Target, an OmpA family protein from an unclassified Myxococcus (possibly a single domain of it): PQAPPTEAPTRLPTEHHVQFPVGQSTLSDSERRNLDAIADYLKANPGVSLRIEGHTDNTGPEELNRTLSQDRADAVRQYLIQQGVESSRLTAKGYGPAQPIASNDTPEGRSANRRVEFVTSPTGE

Starting binder, a 121-residue nanobody: QVQLVESGGGLVQAGGSLRLSCAASGFTVRERIMWWYRQAPGKEREWVAAIDAGKGRTWYADSVKGRFTISRDNAKNTVYLQMNSLKPEDTAVYYCNVKIDDDSGDYDDYWGQGTQVTVSA

The predicted pose of the binder on its target:
């Protein structure tokens, strides 16, 4: 029998919000490098699955923002798959502007809201 | 320098059509979401249409869906708004807009001077 699974913390090796240019869903070279560390972690920990959550600030129409946030989450998911993570361990969902983490009334807050977040869970749950 | 220049407005009878153009310089229209807004006298500026970077997907305000079409010509770095079945309620100054990242981690709005569309009954 295998060693008992360690109750792993649900945190990735870095706390990371993937940033995107305004109105875009293309990953930069620096964001791809950050995602490589996440991919390495997931490959080393097959019991961990990842929910990838896309978000926008509140500028523009909600339907456009839901599409943009989904595209951002999908871009991250596809990159992790390209790096060798099994697709069944990754889900991607866009929330548009519905879950702000900072004020949309300031430039800094809008920038903070334009993000992708990661939520870990045990594989198979 | 980012510049947007709208043209193509004019006076048209209800039911008619116009095509607006937005010539852009200082950035590549394919790489950004491009927006059309309009402002009627005494009203706040309102969003009309958008076209996304790359894929060219489009979105429209409910008041113009089925009548207006946003498009772009990447070779001319120009965005268009085809307006069909025009109504007097469409009378407004129409503005092209782009949002481009600034040094503060947010964005700047860039607007053209606008082009007047007047729809007579």
């Amino acid at each position: 029998p295998q060693a008992p699974p360690t109750e792993a913390p649900t945190r990735l090796p870095t706390e990371h919000h993937v940033q995107f240019p305004v109105g875009q869903s293309t990953l930069s070279d620096s964001e791809r490098r950050n995602l490589d560390a996440i991919a390495d972690y997931l490959k080393a920990n097959p019991g961990v699955s990842l929910r990838i959550e896309g978000h926008t600030d509140n500028t523009g129409p909600e339907e456009l923002n839901r599409t943009l946030s989904q595209d951002r989450a999908d871009a991250v998911r596809q990159y992790l798959i390209q790096q060798g993570v099994e697709s069944s361990r990754l889900t991607a969902k866009g929330y548009g502007p519905a879950q702000p983490i900072a004020s949309n009334d300031t430039p800094e807050g809008r920038s903070a809201n334009r993000r992708v977040e990661f939520v870990t869970s045990p594989t198979g749950e | 320098q980012v510049q947007l220049v709208e043209s193509g407005g004019g006076l048209v009878q209800a039911g008619g059509s116009l095509r607006l153009s937005c010539a852009a310089s200082g950035f590549t229209v394919r790489e950004r979401i491009m927006w059309w807004y309009r402002q009627a006298p005494g009203k706040e500026r309102e969003w009309v249409a958008a076209i996304d970077a790359g894929k060219g997907r489009t979105w429209y305000a409910d008041s113009v869906k089925g009548r207006f079409t946003i498009s772009r010509d990447n070779a001319k770095n120009t965005v268009y708004l085809q307006m069909n079945s025009l109504k007097p309620e469409d009378t407004a100054v129409y503005y092209c807009n782009v949002k481009i990242d600034d040094d503060s981690g947010d964005y700047d709005d860039y607007w053209g001077q606008g082009t007047q569309v007047t729809v007579s009954a």

The site comprised target loop residues P21 to Q24, D57, T59 to P61 and R114, together with helical residues E63, L64, T67, D71, P107, E108, R110 and S111. Numbering is sequential along each chain and follows no antibody scheme. All structures and binding effects described here were computed and would need confirming by experiment.

Each mutant was made from, and compared with, the best design so far, called the incumbent. Mutations always refer to the binder.

## Mutant 1: R57K and Y107H

R57K in CDR2, combined with Y107H in CDR3, was predicted to impair binding severely. Binder R57 had formed a salt bridge with target D71, and Y107 had rested against target V22. Lysine keeps the charge but has less reach, while histidine offers a smaller, more polar ring. The mutant could not be placed reliably on the target, and neither mutation could be singled out.

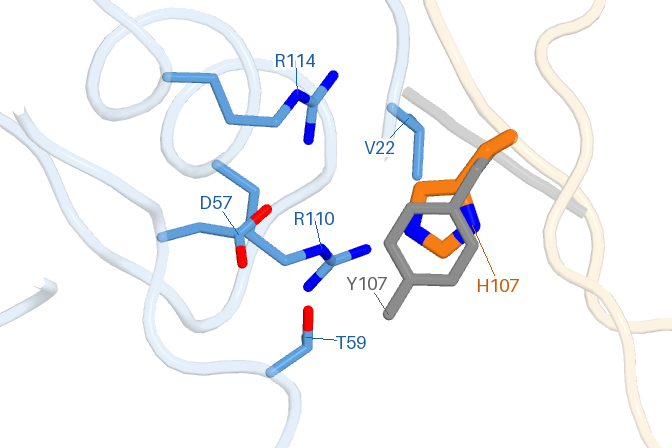
Y107H near target V22, T59 and R114, overlaid on the earlier pose, with the old side chain gray, the new one orange and target residues blue. Dashes in these pictures mark polar contacts in a single prediction; the text counts only contacts that most of the models share.

## Mutant 2: K99Q and G105T

The CDR3 mutations K99Q and G105T were together expected to reduce affinity greatly. Binder K99 had only grazed target V22, whereas the G105 backbone had hydrogen-bonded to target S111 and R114. The pair removed a charge and added a branched side chain to the loop, but no dependable pose emerged to show which mattered.

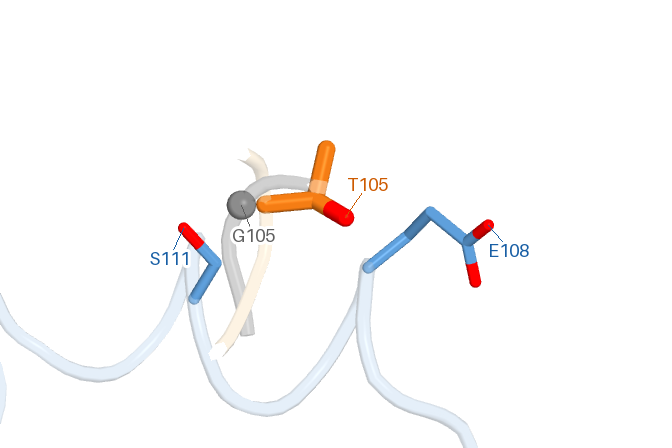
G105T beside target E108 and S111.

## Mutant 3: G105V

G105V alone, in CDR3, was predicted to be tolerated, with little change in binding. The backbone hydrogen bonds to target S111 and R114 gave way to a light touch on target P107, while binder K99 settled against target V22. These gains may have offset the loss. The starting design remained the incumbent.

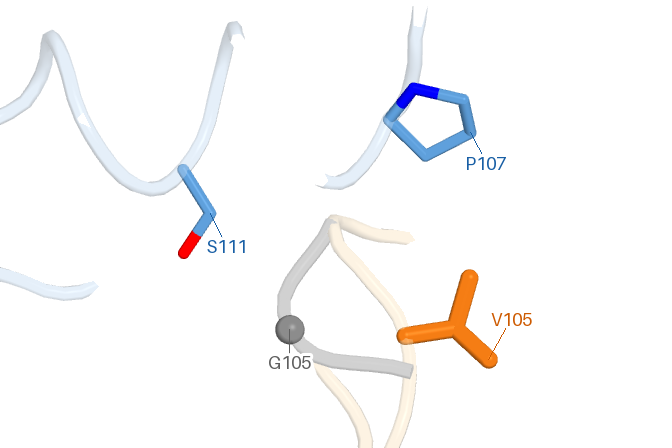
G105V beside target P107 and S111.

## Mutant 4: R57E and D106S

With R57E in CDR2 and D106S in CDR3, the nanobody was predicted to bind far worse. Binder R57 had paired with target D71, and D106 had paired with target R114 while lying against P107. No reliable pose was found. Glutamate would face a like charge and serine cannot form a salt bridge, so either could have contributed.

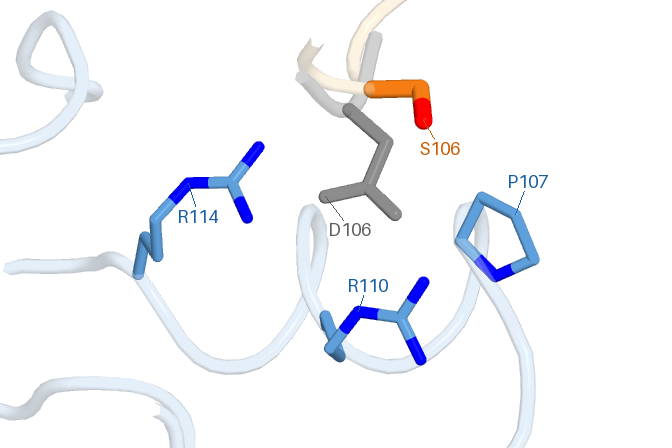
D106S near target P107, R110 and R114.

## Mutant 5: A53S

The CDR2 mutation A53S was expected to reduce affinity. Serine brushed target G23 just as alanine had, but the backbone hydrogen bond from binder E31 to target Q24 disappeared. The added hydroxyl may have disturbed the neighbouring loop, although the contacts did not establish a cause.

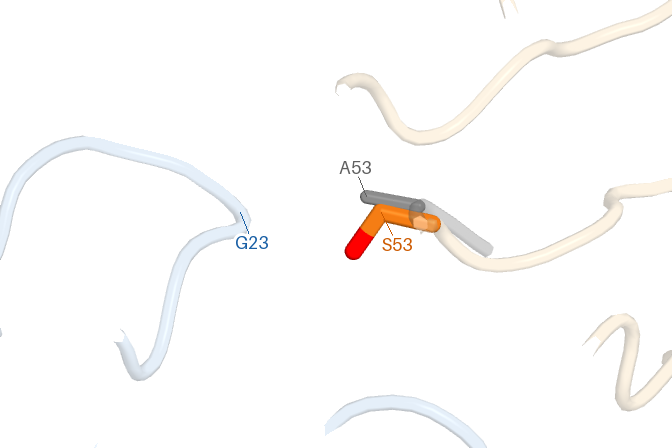
A53S beside target G23.

## Mutant 6: W59L and D106Y

Pairing W59L in CDR2 with D106Y in CDR3 was predicted to be highly damaging. Binder W59 had covered target E63, L64 and T67, and D106 had supplied the salt bridge to target R114. Leucine removed a broad aromatic face, and tyrosine replaced a compact acid with a bulky neutral ring. The binding mode was too uncertain to separate these effects.

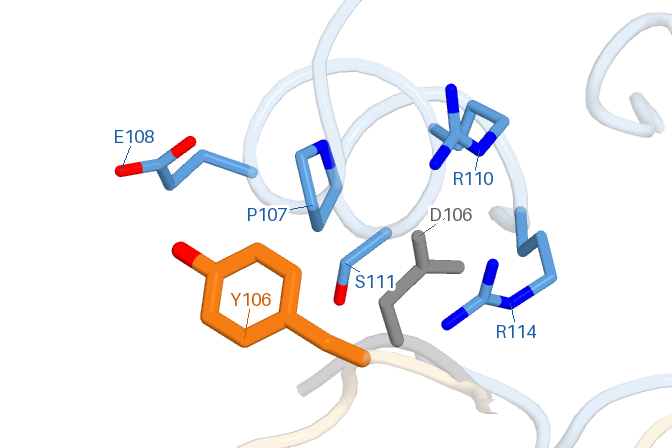
D106Y near target P107, R110, S111 and R114.

## Mutant 7: W35N

W35N in CDR1 left predicted binding essentially unchanged, and the incumbent stayed. Tryptophan had lain across target G60, P61 and L64, whereas asparagine made no lasting contact. Binder K99 gained packing on target V22 as D101 lost it, and the E31 hydrogen bond to target Q24 was lost. The large ring appeared dispensable despite its extensive contacts.

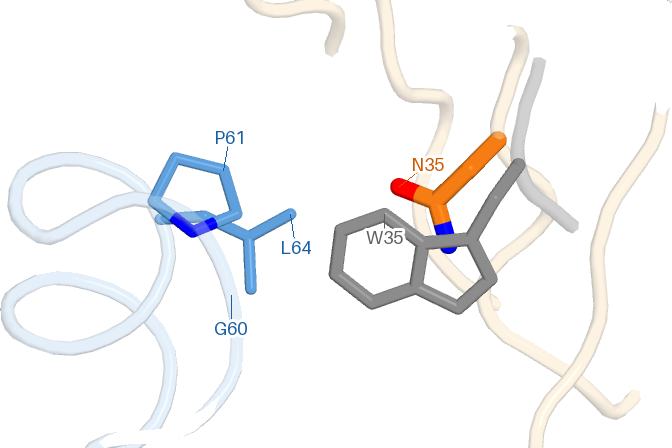
W35N near target G60, P61 and L64.

## Mutant 8: W35L

W35L, at the same CDR1 position, was predicted to improve binding, and this mutant became the incumbent. Leucine kept the packing on target P61 while giving up G60 and L64. Binder K99, D101 and E31 changed just as they had with asparagine. The advantage therefore plausibly came from keeping a nonpolar contact with the proline ring without the bulk of tryptophan.

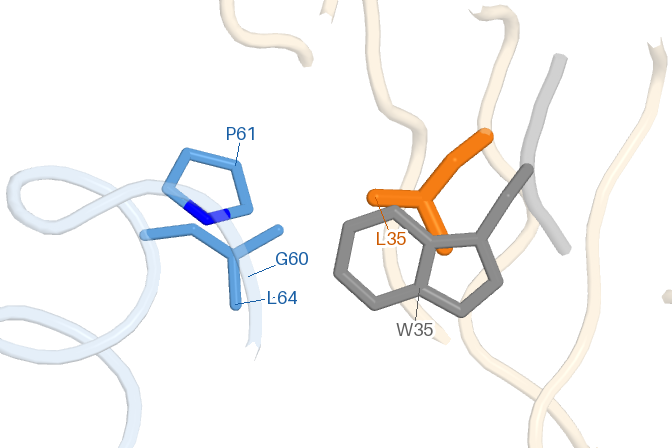
W35L near target G60, P61 and L64.

## Mutant 9: R32H and G105V

R32H in CDR1 and G105V in CDR3 were jointly expected to enhance affinity, and both were carried forward. Binder R32 had skimmed target Q24, whereas histidine made no steady contact. In place of glycine's backbone hydrogen bonds, V105 packed against target P107 and E108. Binder E31 regained its hydrogen bond to target Q24, and D106 came to rest on target R110, though also near the like-charged D57.

Valine's added nonpolar surface may have helped. However, G105V had been neutral in the starting design, so the gain could not be assigned to it alone.

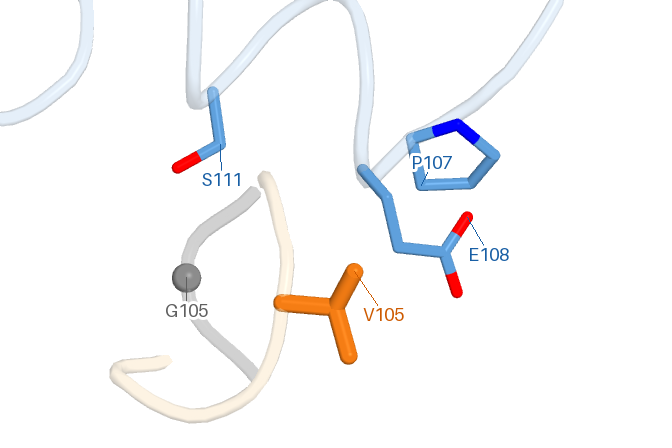
G105V beside target P107, E108 and S111.

## Mutant 10: L35T and Y107W

A large loss of affinity was predicted for L35T in CDR1 with Y107W in CDR3. Threonine lost leucine's contact with target P61. W107 kept tyrosine's packing on target V22 and T59 and extended to R110 and R114, while binder D106 lost its packing on R110 and D101 regained V22. The larger ring may have crowded D106, but its effect was not separated from the loss at P61.

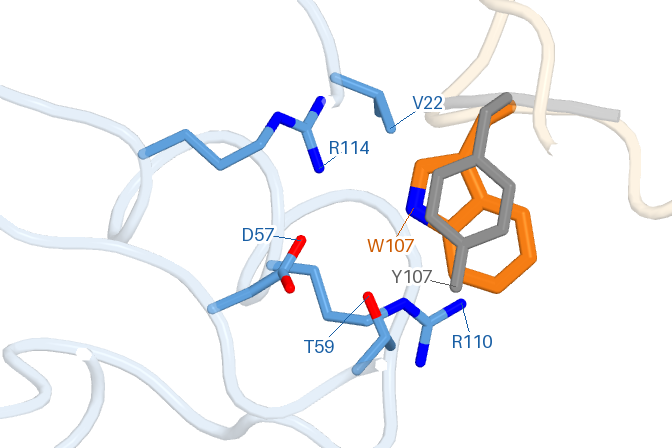
Y107W among target V22, T59, R110 and R114.

## Mutant 11: L35W and V105G

The reversions L35W in CDR1 and V105G in CDR3 were predicted to impair binding. Tryptophan again covered target G60, P61 and L64, glycine recovered its hydrogen bonds to target S111 and R114, and binder D101 returned to target V22. However, valine's packing on target P107 and E108 was gone, and binder D106 moved away from target D57 but lost its packing and salt bridge with R110. Because H32 remained, it evidently could not sustain the predicted gains by itself.

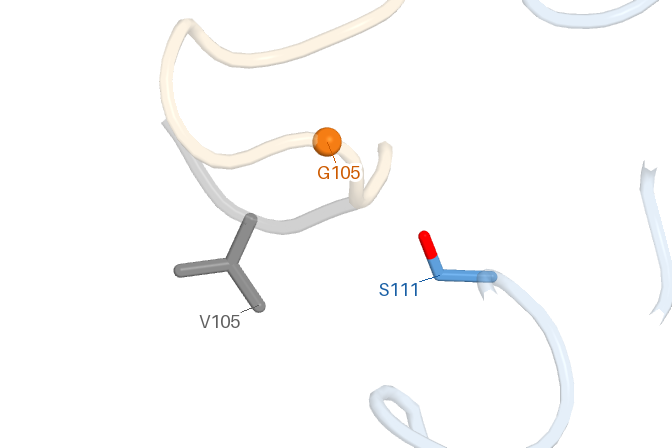
V105G beside target S111, with the old binder overlaid on the new pose.

## Mutant 12: R57K and D101N

The mutant carrying R57K in CDR2 and D101N in CDR3 was predicted to bind much worse. Lysine failed to keep the salt bridge with target D71 and only brushed T67. N101 retained the contact with target P21 and added packing on V22 and a hydrogen bond to its backbone, while binder D106 lost its packing on target R110. The missing salt bridge was a plausible cause, suggesting that arginine's reach mattered as well as its charge, although R57K was never tested alone.

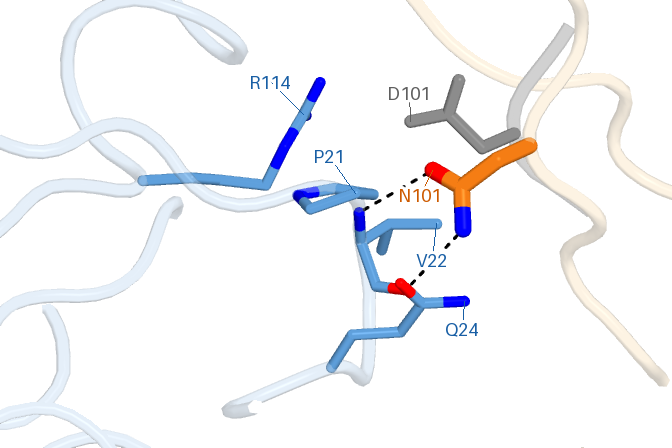
D101N near target P21, V22, Q24 and R114.

## Mutant 13: L35E and Y107K

Introducing L35E in CDR1 and Y107K in CDR3 was expected to reduce affinity. Glutamate only skimmed target G60, P61 and L64, and lysine left target V22 and T59 for a faint contact with P107. The pose shifted, pulling binder V105 off target P107 and E108 and bringing binder D108, in place of D106, near the like-charged target D57. Binder D101 gained packing on target V22 and a salt bridge with R114, apparently too little to make up for replacing nonpolar packing with charged side chains.

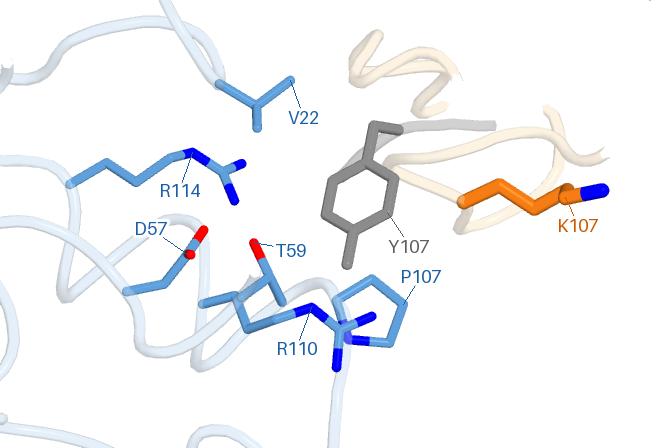
Y107K near target V22, T59, P107 and R114.

## Mutant 14: I33N and D101Y

I33N in CDR1 together with D101Y in CDR3 was predicted to be severely damaging. Binder I33 had packed against target G23 and L64, and D101 against target P21. Asparagine may have been too polar for the first patch, or tyrosine too large for the second, but no trustworthy pose was available to decide.

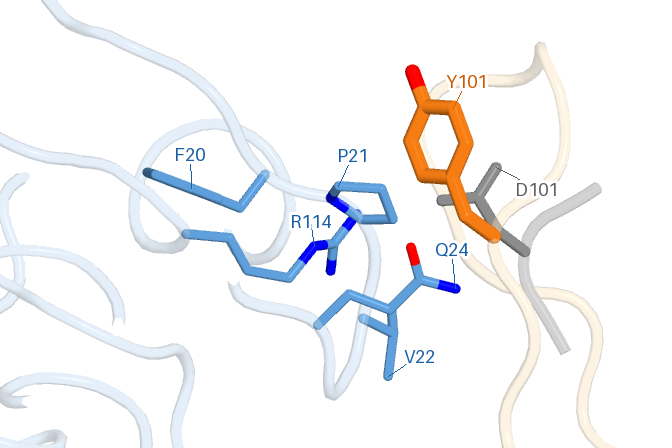
D101Y near target F20, P21, V22 and Q24.

## Mutant 15: R57I and Y107D

Predicted binding fell sharply with R57I in CDR2 and Y107D in CDR3. Isoleucine could not replace the salt bridge to target D71. Aspartate removed the ring that had covered target V22 and T59 and would bring negative charge near target D57. Both explanations remained inferences, since the complex could not be modelled with confidence.

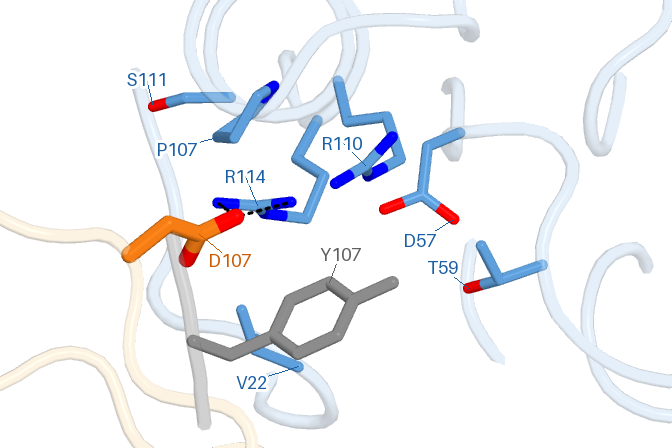
Y107D near target V22, D57, T59 and R114.

## Mutant 16: I33V and W59F

I33V in CDR1 combined with W59F in CDR2 was predicted to be advantageous, and this mutant became the incumbent. Valine kept the contact with target G23 but no longer reached L64. Phenylalanine covered target E63, L64 and T67, as tryptophan had. Smaller side chains of similar chemistry may have fitted more easily, but the contacts did not explain the gain or show which mutation produced it.

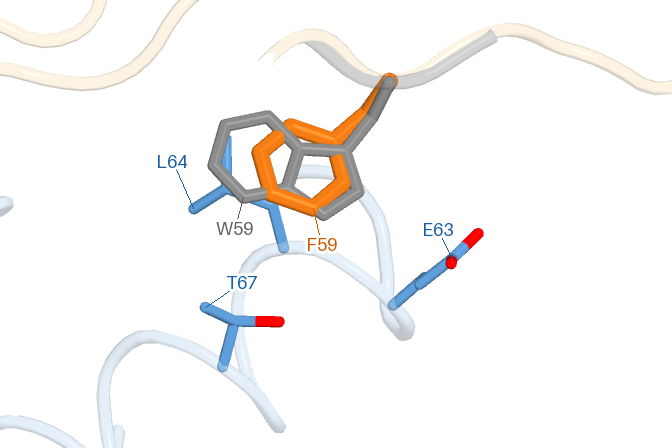
W59F against target E63, L64 and T67.

## Final design and target preferences

Mutant 16 was the best design overall. It carried R32H, I33V, W35L, W59F and G105V, had a confidently modelled interface, and was predicted to bind far better than the starting nanobody.

Final sequence: QVQLVESGGGLVQAGGSLRLSCAASGFTVREHVMLWYRQAPGKEREWVAAIDAGKGRTFYADSVKGRFTISRDNAKNTVYLQMNSLKPEDTAVYYCNVKIDDDSVDYDDYWGQGTQVTVSA

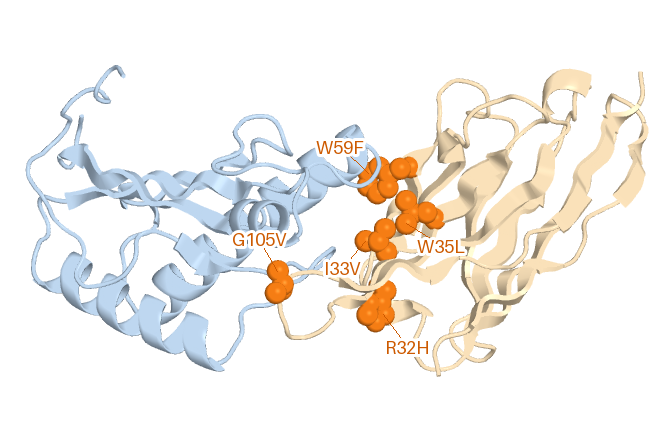
The final complex, with the target pale blue, the binder pale orange and side chains that differ from the start shown as orange spheres.

The predictions favored moderately sized nonpolar side chains across the middle of the site: binder V33 on target G23, L35 beside framework W47 on target P61, and aromatic F59 over target E63, L64 and T67. Only the preference for leucine at position 35 was isolated by a single mutation.

In CDR3, they favored Y107 on target V22 and T59, with K99 on V22 and a compact residue such as D101 on P21. Binder V105 packed on target P107 and E108 and, in the final model, also made a backbone hydrogen bond to S111.

Complementary charges flanked this packing. Binder R57, joined by K55, paired with target D71, and binder D106 paired with target R110 and R114. Like charges persisted between binder D52 and target D71 and between binder D106 and target D57.

The predictions argued against serine at binder position 53 and against replacing R57, D106 or Y107. Every mutant altered at one of those last three positions was expected to bind worse, although each carried a second mutation. Overall, they favored preserving the salt bridges and fitting side chains to the surface over adding bulk for more contact.